# Fitting an antibody Fv to a CRM domain

A glutamine on a loop is the most distinctive residue of this site on the target, a bacterial CRM domain-containing protein. In the starting antibody Fv, the heavy chain (HC) gathers its CDR loops around that glutamine, while the light chain (LC) lies against neighbouring helices.

Target sequence: MPLTKNQTRYLRTLAHSLKPVVIVGQSGITKAVLDEIAGSLEHHELIKIKMHDAEREERSAMIKHVLQVTQAELVQVIGRIGIFYRRGEKARITLP

Starting design: VH: QVQLVQSGAEVKKPGASVKVSCKAFGYTFTSYLIHWVRQAPGQGLEWVGWISPSNGDTNYAQKFQGRVTMTRDTSISTAYMELSRLRSDDTAVYYCARNKPLLPVFDIWGQGTMVTVSS VL: DIQMTQSPSSVSASVGDRVTIACRASESIFSLLNWYQQRPGKAPQLLIYAASTLQSGVPSRFSGSGSGTDFTLTINSLQPEDFATYYCQQGYDLPITFGGGTKLEIK

Here is the predicted structure of the unmutated complex.
């Protein structure tokens, strides 16, 4: 189910103190990186991903691909940081 | 302004080695992966592998494992691909290409280096 | 390895025509499908990445579509400079693989 505006604001508050757990490096968003992202989402549910500097179109295309593959929700993009959420089997975060 | 410039054509005999260079201009060399792709005459494109200029990590297609070595010299912004034990079916144009930010896409290509292997 | 199949292998067309080139992956690559143009004697040049995003500087007569396993490149109102060979490439998994190419010829 898509996040509500209220749920998104809540997740942004939780994400403020988090550090990036995945870095999209020189290879870009490969299957190996996507597997790492999916695993991190299952473990943490709410994660930050650090990205290379890129043009808007490149960033948008990468984010779209991550969402398609992982079925995560995009919480926020701030500069080179993308914030993603996906409910795991053992829910760690209770959404409002 | 952003470009990759490759070394000149090579003619080699079977069993020899060839080392092709790829010099980067107009961007931060260490920030982008360099891929190598070859094209036999009249044929399609074949991925050889990649090198990370920042740390020297490599990944080679299985077909070339054991015969290809990719290196770089960051002081001159240059990547290298060496192919050993050459065979006539290694005759091809060898391209280097830069990995686009965030996506496995080749946005800048070198002009290509023709390597001819004949007895 | 993910196999990429292009069709047709060649096509003859006239200036002003609309041409469609197909690319099929042996398994889902989601949207990580890129298109390149290679003019005779030249290196490939990026046209479209991530299935449908035009590379900067590429004319709008080029468009891409598809997801999963089936993708198309469309050239509207073919121009003389568009006669070249076109390659698709999947960027989802290693090894990186290309389609066999589609040669676009005049008439």
């Amino acid at each position: 189910m898509p996040l509500t505006k209220n749920q998104t604001r809540y997740l942004r508050t939780l994400a403020h103190s988090l550090k990036p757990v995945v870095i999209v490096g020189q290879s870009g968003i490969t299957k190996a990186v996507l597997d790492e992202i999916a695993g991190s989402l299952e473990h943490h549910e709410l994660i930050k991903i650090k990205m290379h500097d890129a043009e808007r179109e490149e960033r948008s295309a990468m984010i779209k691909h991550v969402l398609q593959v992982t079925q995560a929700e995009l919480v926020q993009v701030i500069g080179r940081i993308g914030i993603f959420y996906r409910r795991g089997e053992k829910a760690r975060i209770t959404l409002p | 302004q952003v470009q990759l410039v490759q070394s000149g054509a090579e003619v080699k005999k079977p069993g020899a080695s060839v080392k092709v260079s790829c010099k980067a201009f107009g961007y931060t060399f260490t920030s982008y992966l360099i891929h190598w792709v070859r094209q036999a005459p009249g044929q399609g494109l074949e991925w050889v592998g990649w090198i990370s200029p920042s740390n020297g990590d490599t990944n080679y297609a299985q077909k070339f494992q054991g015969r290809v070595t990719m290196t770089r010299d960051t002081s001159i912004s240059t990547a290298y691909m060496e192919l050993s034990r050459l065979r006539s079916d290694d005759t091809a144009v060898y391209y280097c290409a830069r990995n686009k930010p965030l996506l496995p896409v080749f946005d800048i290509w070198g002009q290509g280096t023709m390597v001819t292997v004949s007895s | 390895d993910i196999q990429m199949t292009q069709s047709p292998s060649s096509v003859s067309a006239s200036v002003g025509d609309r041409v469609t080139i197909a690319c099929r992956a042996s398994e889902s690559i989601f949207s990580l499908l890129n298109w390149y143009q290679q003019r005779p004697g030249k290196a490939p040049q990026l046209l479209i990445y991530a299935a449908s995003t035009l590379q900067s500087g590429v004319p709008s007569r080029f468009s891409g579509s598809g997801s999963g396993t089936d993708f198309t490149l469309t050239i509207n109102s073919l121009q003389p400079e568009d006669f070249a060979t076109y390659y698709c490439q999947q960027g989802y998994d290693l090894p990186i693989t290309f389609g066999g190419g589609t040669k676009l010829e005049i008439k």

The glutamine is target Q26. Binder residues carry an HC or LC label and are numbered sequentially along each chain, not by an antibody scheme. All structures and changes in binding here are a computational model's predictions, not measurements.

Each trial is compared with the template, meaning the best design so far. An edit is carried forward only if it improves the prediction.

## Trial 1

Q: What does HC S52R, a long, charged side chain in CDR-H2, do?

A: It scores level with the template. HC S52 hydrogen-bonds to target Q26, whereas the arginine rests against it. The bond from HC S54 to target Q26 disappears, as does the contact between HC L103 and target A61. The new packing may offset these losses.

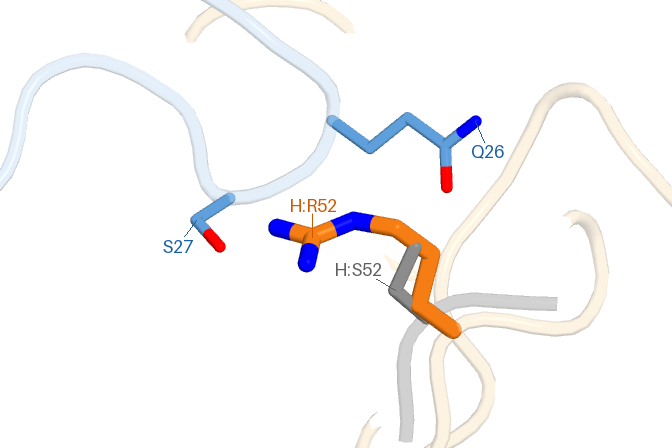
HC S52R beside target Q26 and S27, with the old side chain gray, the new one orange and the target's residues blue. Dashes in these pictures mark polar contacts in a single prediction; some don't hold up in repeat predictions, and the text doesn't count them.

## Trial 2

Q: How does an aromatic ring fare further along CDR-H2, with HC S54Y?

A: Predicted affinity holds steady. The serine's hydrogen bond to target Q26 is gone and the tyrosine only grazes that residue, which suggests the bond contributes little.

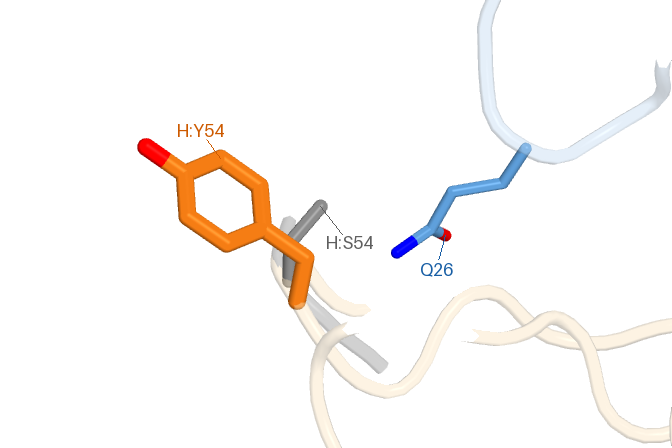
HC S54Y beside target Q26.

## Trial 3

Q: What happens when LC Y92F removes a hydroxyl from CDR-L3?

A: The edit is predicted to be harmless, but no improvement. Phenylalanine keeps the backbone hydrogen bond with target K31 and the packing against target K31 and L34. It also reaches target H65, while LC F30 picks up target Q68. The hydroxyl appears dispensable.

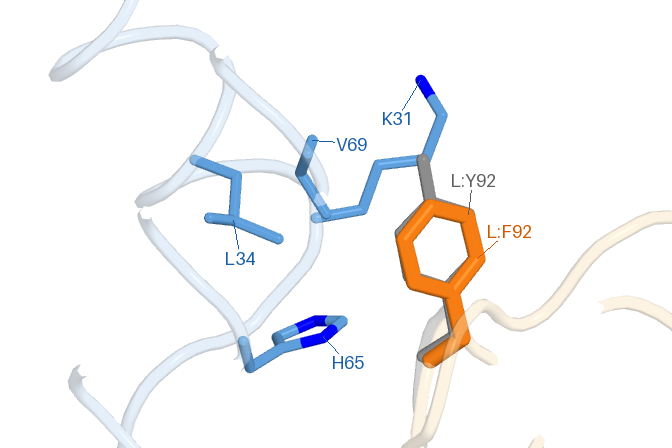
LC Y92F among target K31, L34, H65 and V69.

## Trial 4

Q: Does a positive charge in CDR-H2, from HC S54R, change the prediction?

A: Hardly at all. Like tyrosine, arginine gives up the hydrogen bond and makes little contact with target Q26, which gains a bond to the backbone of HC S31. This position seems to tolerate very different chemistries.

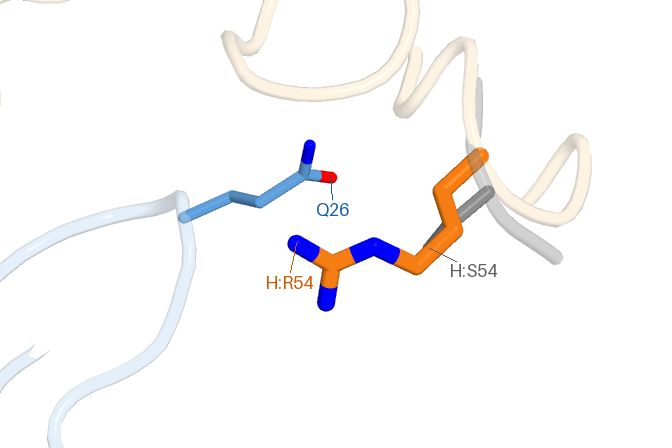
HC S54R near target Q26.

## Trial 5

Q: What follows from HC P53T, which replaces the proline of CDR-H2?

A: The variant comes out ahead in the prediction and becomes the template. Proline scarcely meets target Q26, but threonine hydrogen-bonds to it through both backbone and side chain. Proline has neither a backbone NH nor a hydroxyl, so threonine plausibly makes a better partner for a glutamine amide. Elsewhere, HC S54 loses its bond to target Q26, and LC F30 gains contact with target Q68.

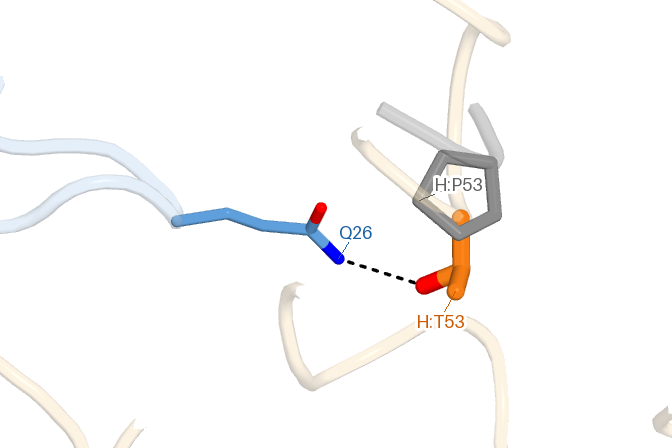
HC P53T next to target Q26.

## Trial 6

Q: How does HC T30S, which trims a methyl group in CDR-H1, compare?

A: It scores about the same as the template. Both residues bond to target Q26 through the backbone, an interaction that should not need the methyl group.

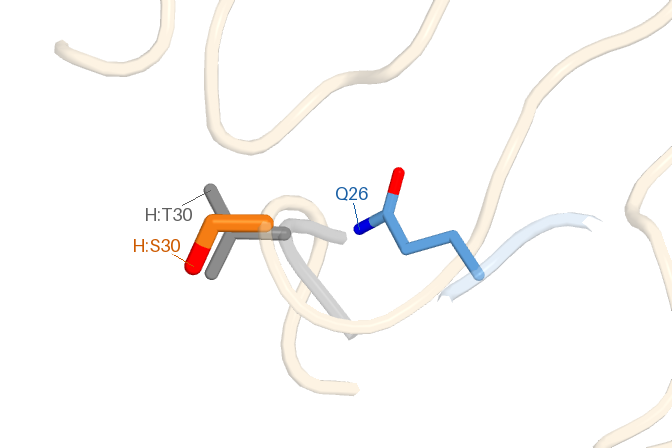
HC T30S with target Q26.

## Trial 7

Q: What is the effect of LC L32K, a swap from hydrophobic to charged in CDR-L1?

A: Predicted affinity falls sharply. LC L32 lies against target H65, but the model cannot place the lysine variant reliably, so its contacts are unknown. One possibility is that a charge is costly to bury near the nonpolar target residues I29, A61 and M62.

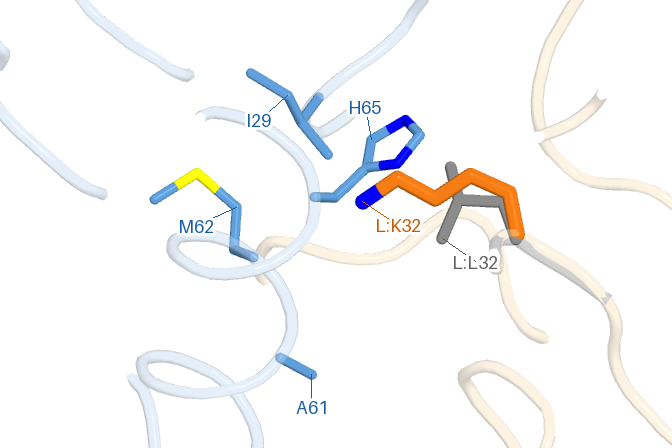
LC L32K laid onto the template's pose, with target I29, A61, M62 and H65.

## Trial 8

Q: What happens when HC L102G removes a side chain from CDR-H3?

A: The variant scores far below the template. The leucine nestles among target residues including M51, H52, A54, R59 and M62. Glycine retains the backbone hydrogen bond with target I29 but none of that packing, and HC N99 loses its bond to the backbone of target Q26. An emptied pocket is the likely cause, perhaps compounded by a more flexible loop.

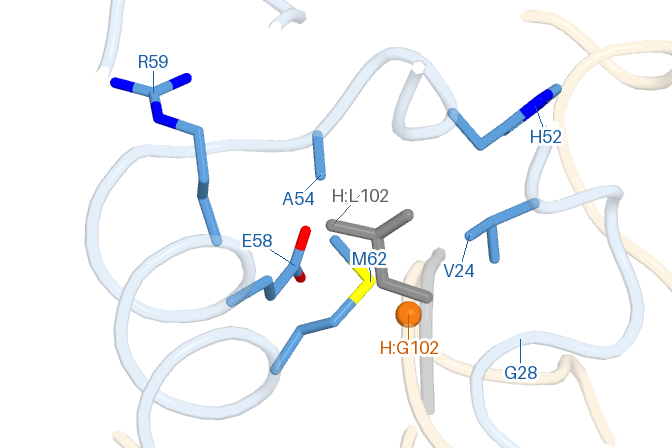
HC L102G amid target V24, G28, H52, A54, E58, R59 and M62.

## Trial 9

Q: How does HC L33A, which shortens a leucine in CDR-H1, fare?

A: The edit is predicted to be helpful, and the template now carries HC L33A+P53T. Leucine presses against target Q26 and S27. Alanine still touches target Q26 and adds a backbone hydrogen bond to it, while HC W50 takes over the contact with target S27. The smaller side chain may let the target loop settle closer.

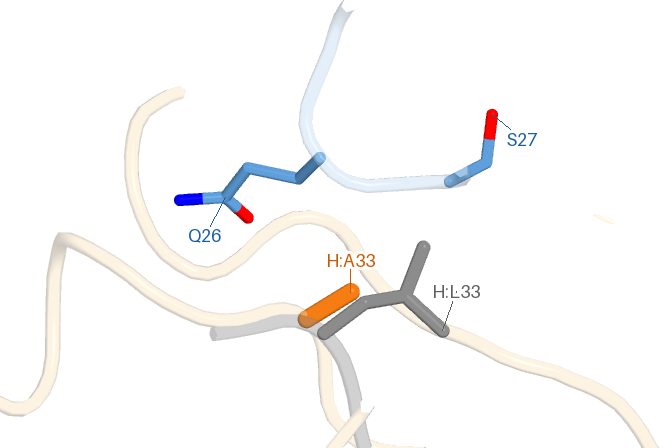
HC L33A beside target Q26 and S27.

## Trial 10

Q: What does a polar side chain from LC I29Q do in CDR-L1?

A: The prediction is essentially unchanged. Isoleucine and glutamine alike only brush target H65. Contacts appear elsewhere, between HC L103 and target E58 and between LC T53 and target E57, without evident benefit.

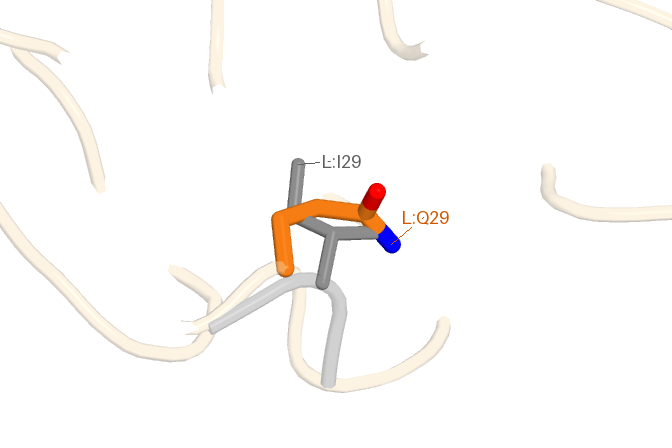
LC I29Q, with no target residue close enough to be drawn.

## Trial 11

Q: Where does HC S31A, which removes a hydroxyl from CDR-H1, rank?

A: By the model, it is about as likely to bind as the template. Serine makes only glancing contact with target Q26, and alanine with target Q26 and H52, so there seems to be little to lose or gain.

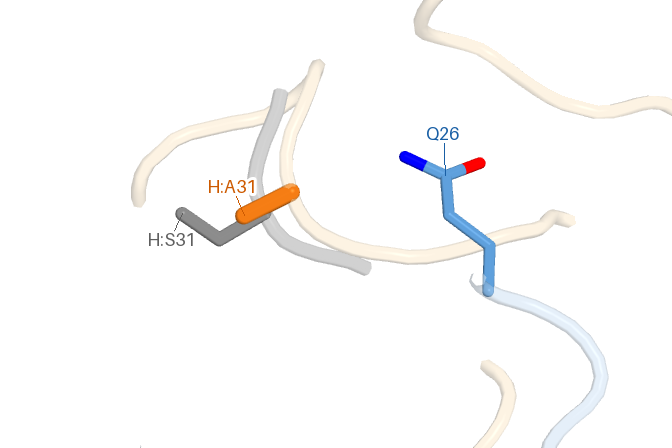
HC S31A near target Q26.

## Trial 12

Q: What comes of placing an amide in CDR-H2 with HC S52N?

A: Predicted affinity rises, making HC L33A+S52N+P53T the template. Asparagine lies against target Q26 where serine offered a hydrogen bond. Further away, HC L102 and L103 gain backbone hydrogen bonds to target E58, and HC L102 also packs against it. Target E58 loses its salt bridge with HC K100 and its contact with HC P101, while LC F30 leaves target H65.

Arginine here also packed against target Q26, on an earlier template and without benefit, so that contact alone does not explain the gain. The rearrangement around target E58 may contribute.

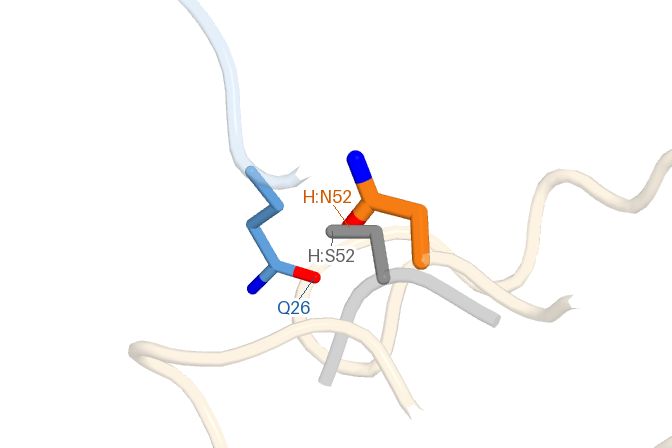
HC S52N next to target Q26.

## Trial 13

Q: How does this template respond to a nonpolar ring in CDR-H2, from HC S54F?

A: The two designs roughly tie in the prediction. HC S54 by now hardly reaches target Q26, and the same is true of phenylalanine. Together with tyrosine and arginine, this points to a peripheral position.

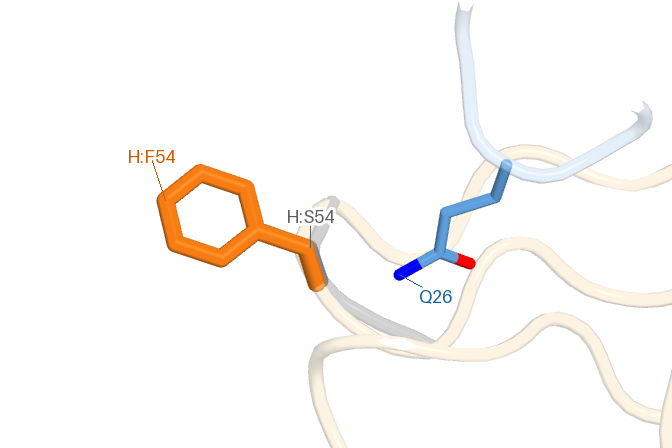
HC S54F with target Q26.

## Trial 14

Q: What does LC Y92S, a small polar residue in CDR-L3, do?

A: The variant comes out behind in the prediction. Serine keeps only a faint contact with target K31, losing the backbone hydrogen bond and the packing against target K31 and L34. HC P104 also parts from target I29, although LC F30 regains target H65. Since phenylalanine is tolerated, the ring probably matters, covering nonpolar surface and holding the backbone in place.

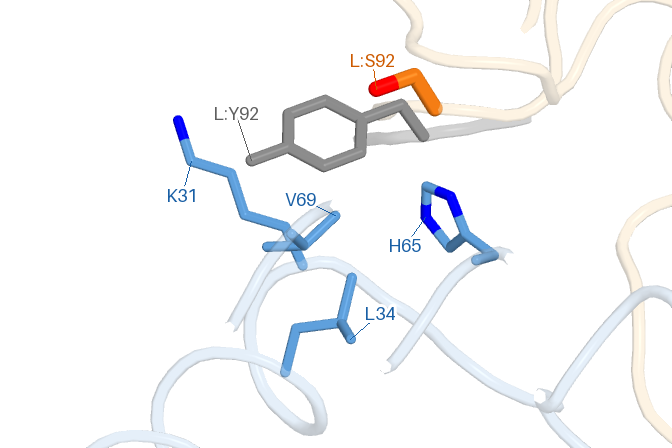
LC Y92S among target K31, L34, H65 and V69.

## Trial 15

Q: How does a larger, aromatic side chain fare in CDR-L1, with LC L32Y?

A: By the model, this variant is less likely to bind. Tyrosine keeps leucine's contact with target H65, adds packing against target I29 and L34, and hydrogen-bonds to the backbone of target I29.

Meanwhile, HC L102 and L103 lose their backbone bonds to target E58, and HC L102 trades its packing there for target V24. The HC K100 salt bridge and HC P101 contact with target E58 return. This largely reverses the rearrangement seen with HC S52N, suggesting that the ring gains local contacts at the expense of the fit of CDR-H3.

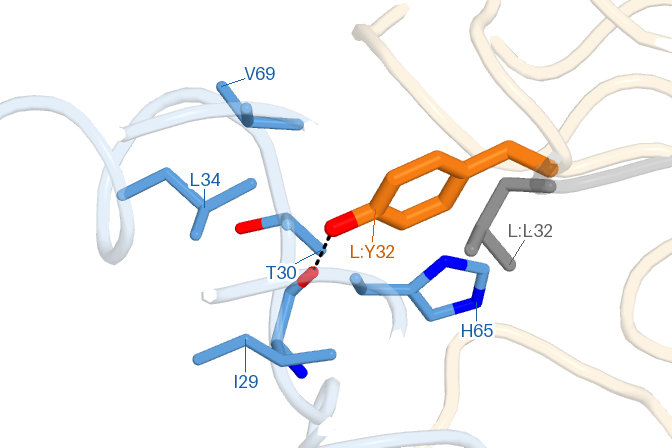
LC L32Y among target I29, T30, L34, H65 and V69.

## The resulting design

The best design in the series carries HC L33A+S52N+P53T. It scores far above the start in predicted binding, and its interface is modelled with confidence.

Final design: VH: QVQLVQSGAEVKKPGASVKVSCKAFGYTFTSYAIHWVRQAPGQGLEWVGWINTSNGDTNYAQKFQGRVTMTRDTSISTAYMELSRLRSDDTAVYYCARNKPLLPVFDIWGQGTMVTVSS VL: DIQMTQSPSSVSASVGDRVTIACRASESIFSLLNWYQQRPGKAPQLLIYAASTLQSGVPSRFSGSGSGTDFTLTINSLQPEDFATYYCQQGYDLPITFGGGTKLEIK

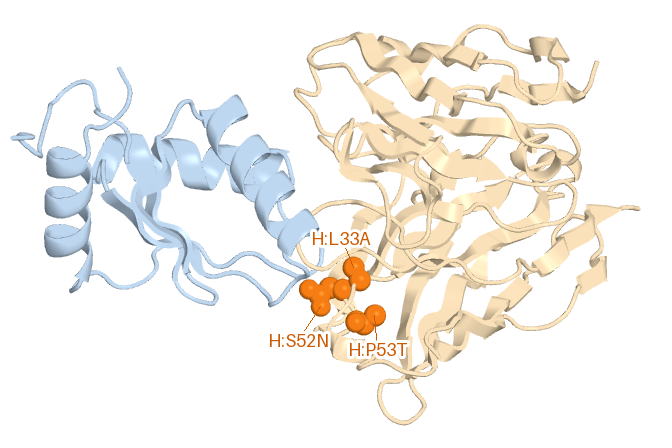
The whole complex, with the target pale blue, the binder pale orange and the side chains of HC L33A+S52N+P53T as orange spheres.

## What this target wants from a binder

Around target Q26, the predictions favor compact residues and hydrogen bonds, often through the backbone: a small side chain at HC 33, asparagine at HC 52 and threonine at HC 53. HC 30, HC 31, HC 54 and LC 29 accept the substitutions tried without predicted gain.

In CDR-H3, the model favors a hydrophobic side chain, leucine, at HC 102 to fill the pocket by target M51 and M62. The best design also bonds the backbones of HC L102 and L103 to target E58, an arrangement that appears preferable to the one with the HC K100 salt bridge, though no edit isolates it.

Along the helices, the predictions favor a medium-sized, nonpolar leucine at LC 32 against target H65, and an aromatic ring at LC 92 against target K31 and L34. They argue against stripping HC 102 to glycine, shrinking LC 92 to serine, or putting lysine's charge or tyrosine's bulk at LC 32. Extra contacts alone do not ensure higher predicted affinity, so judge each edit across the whole interface.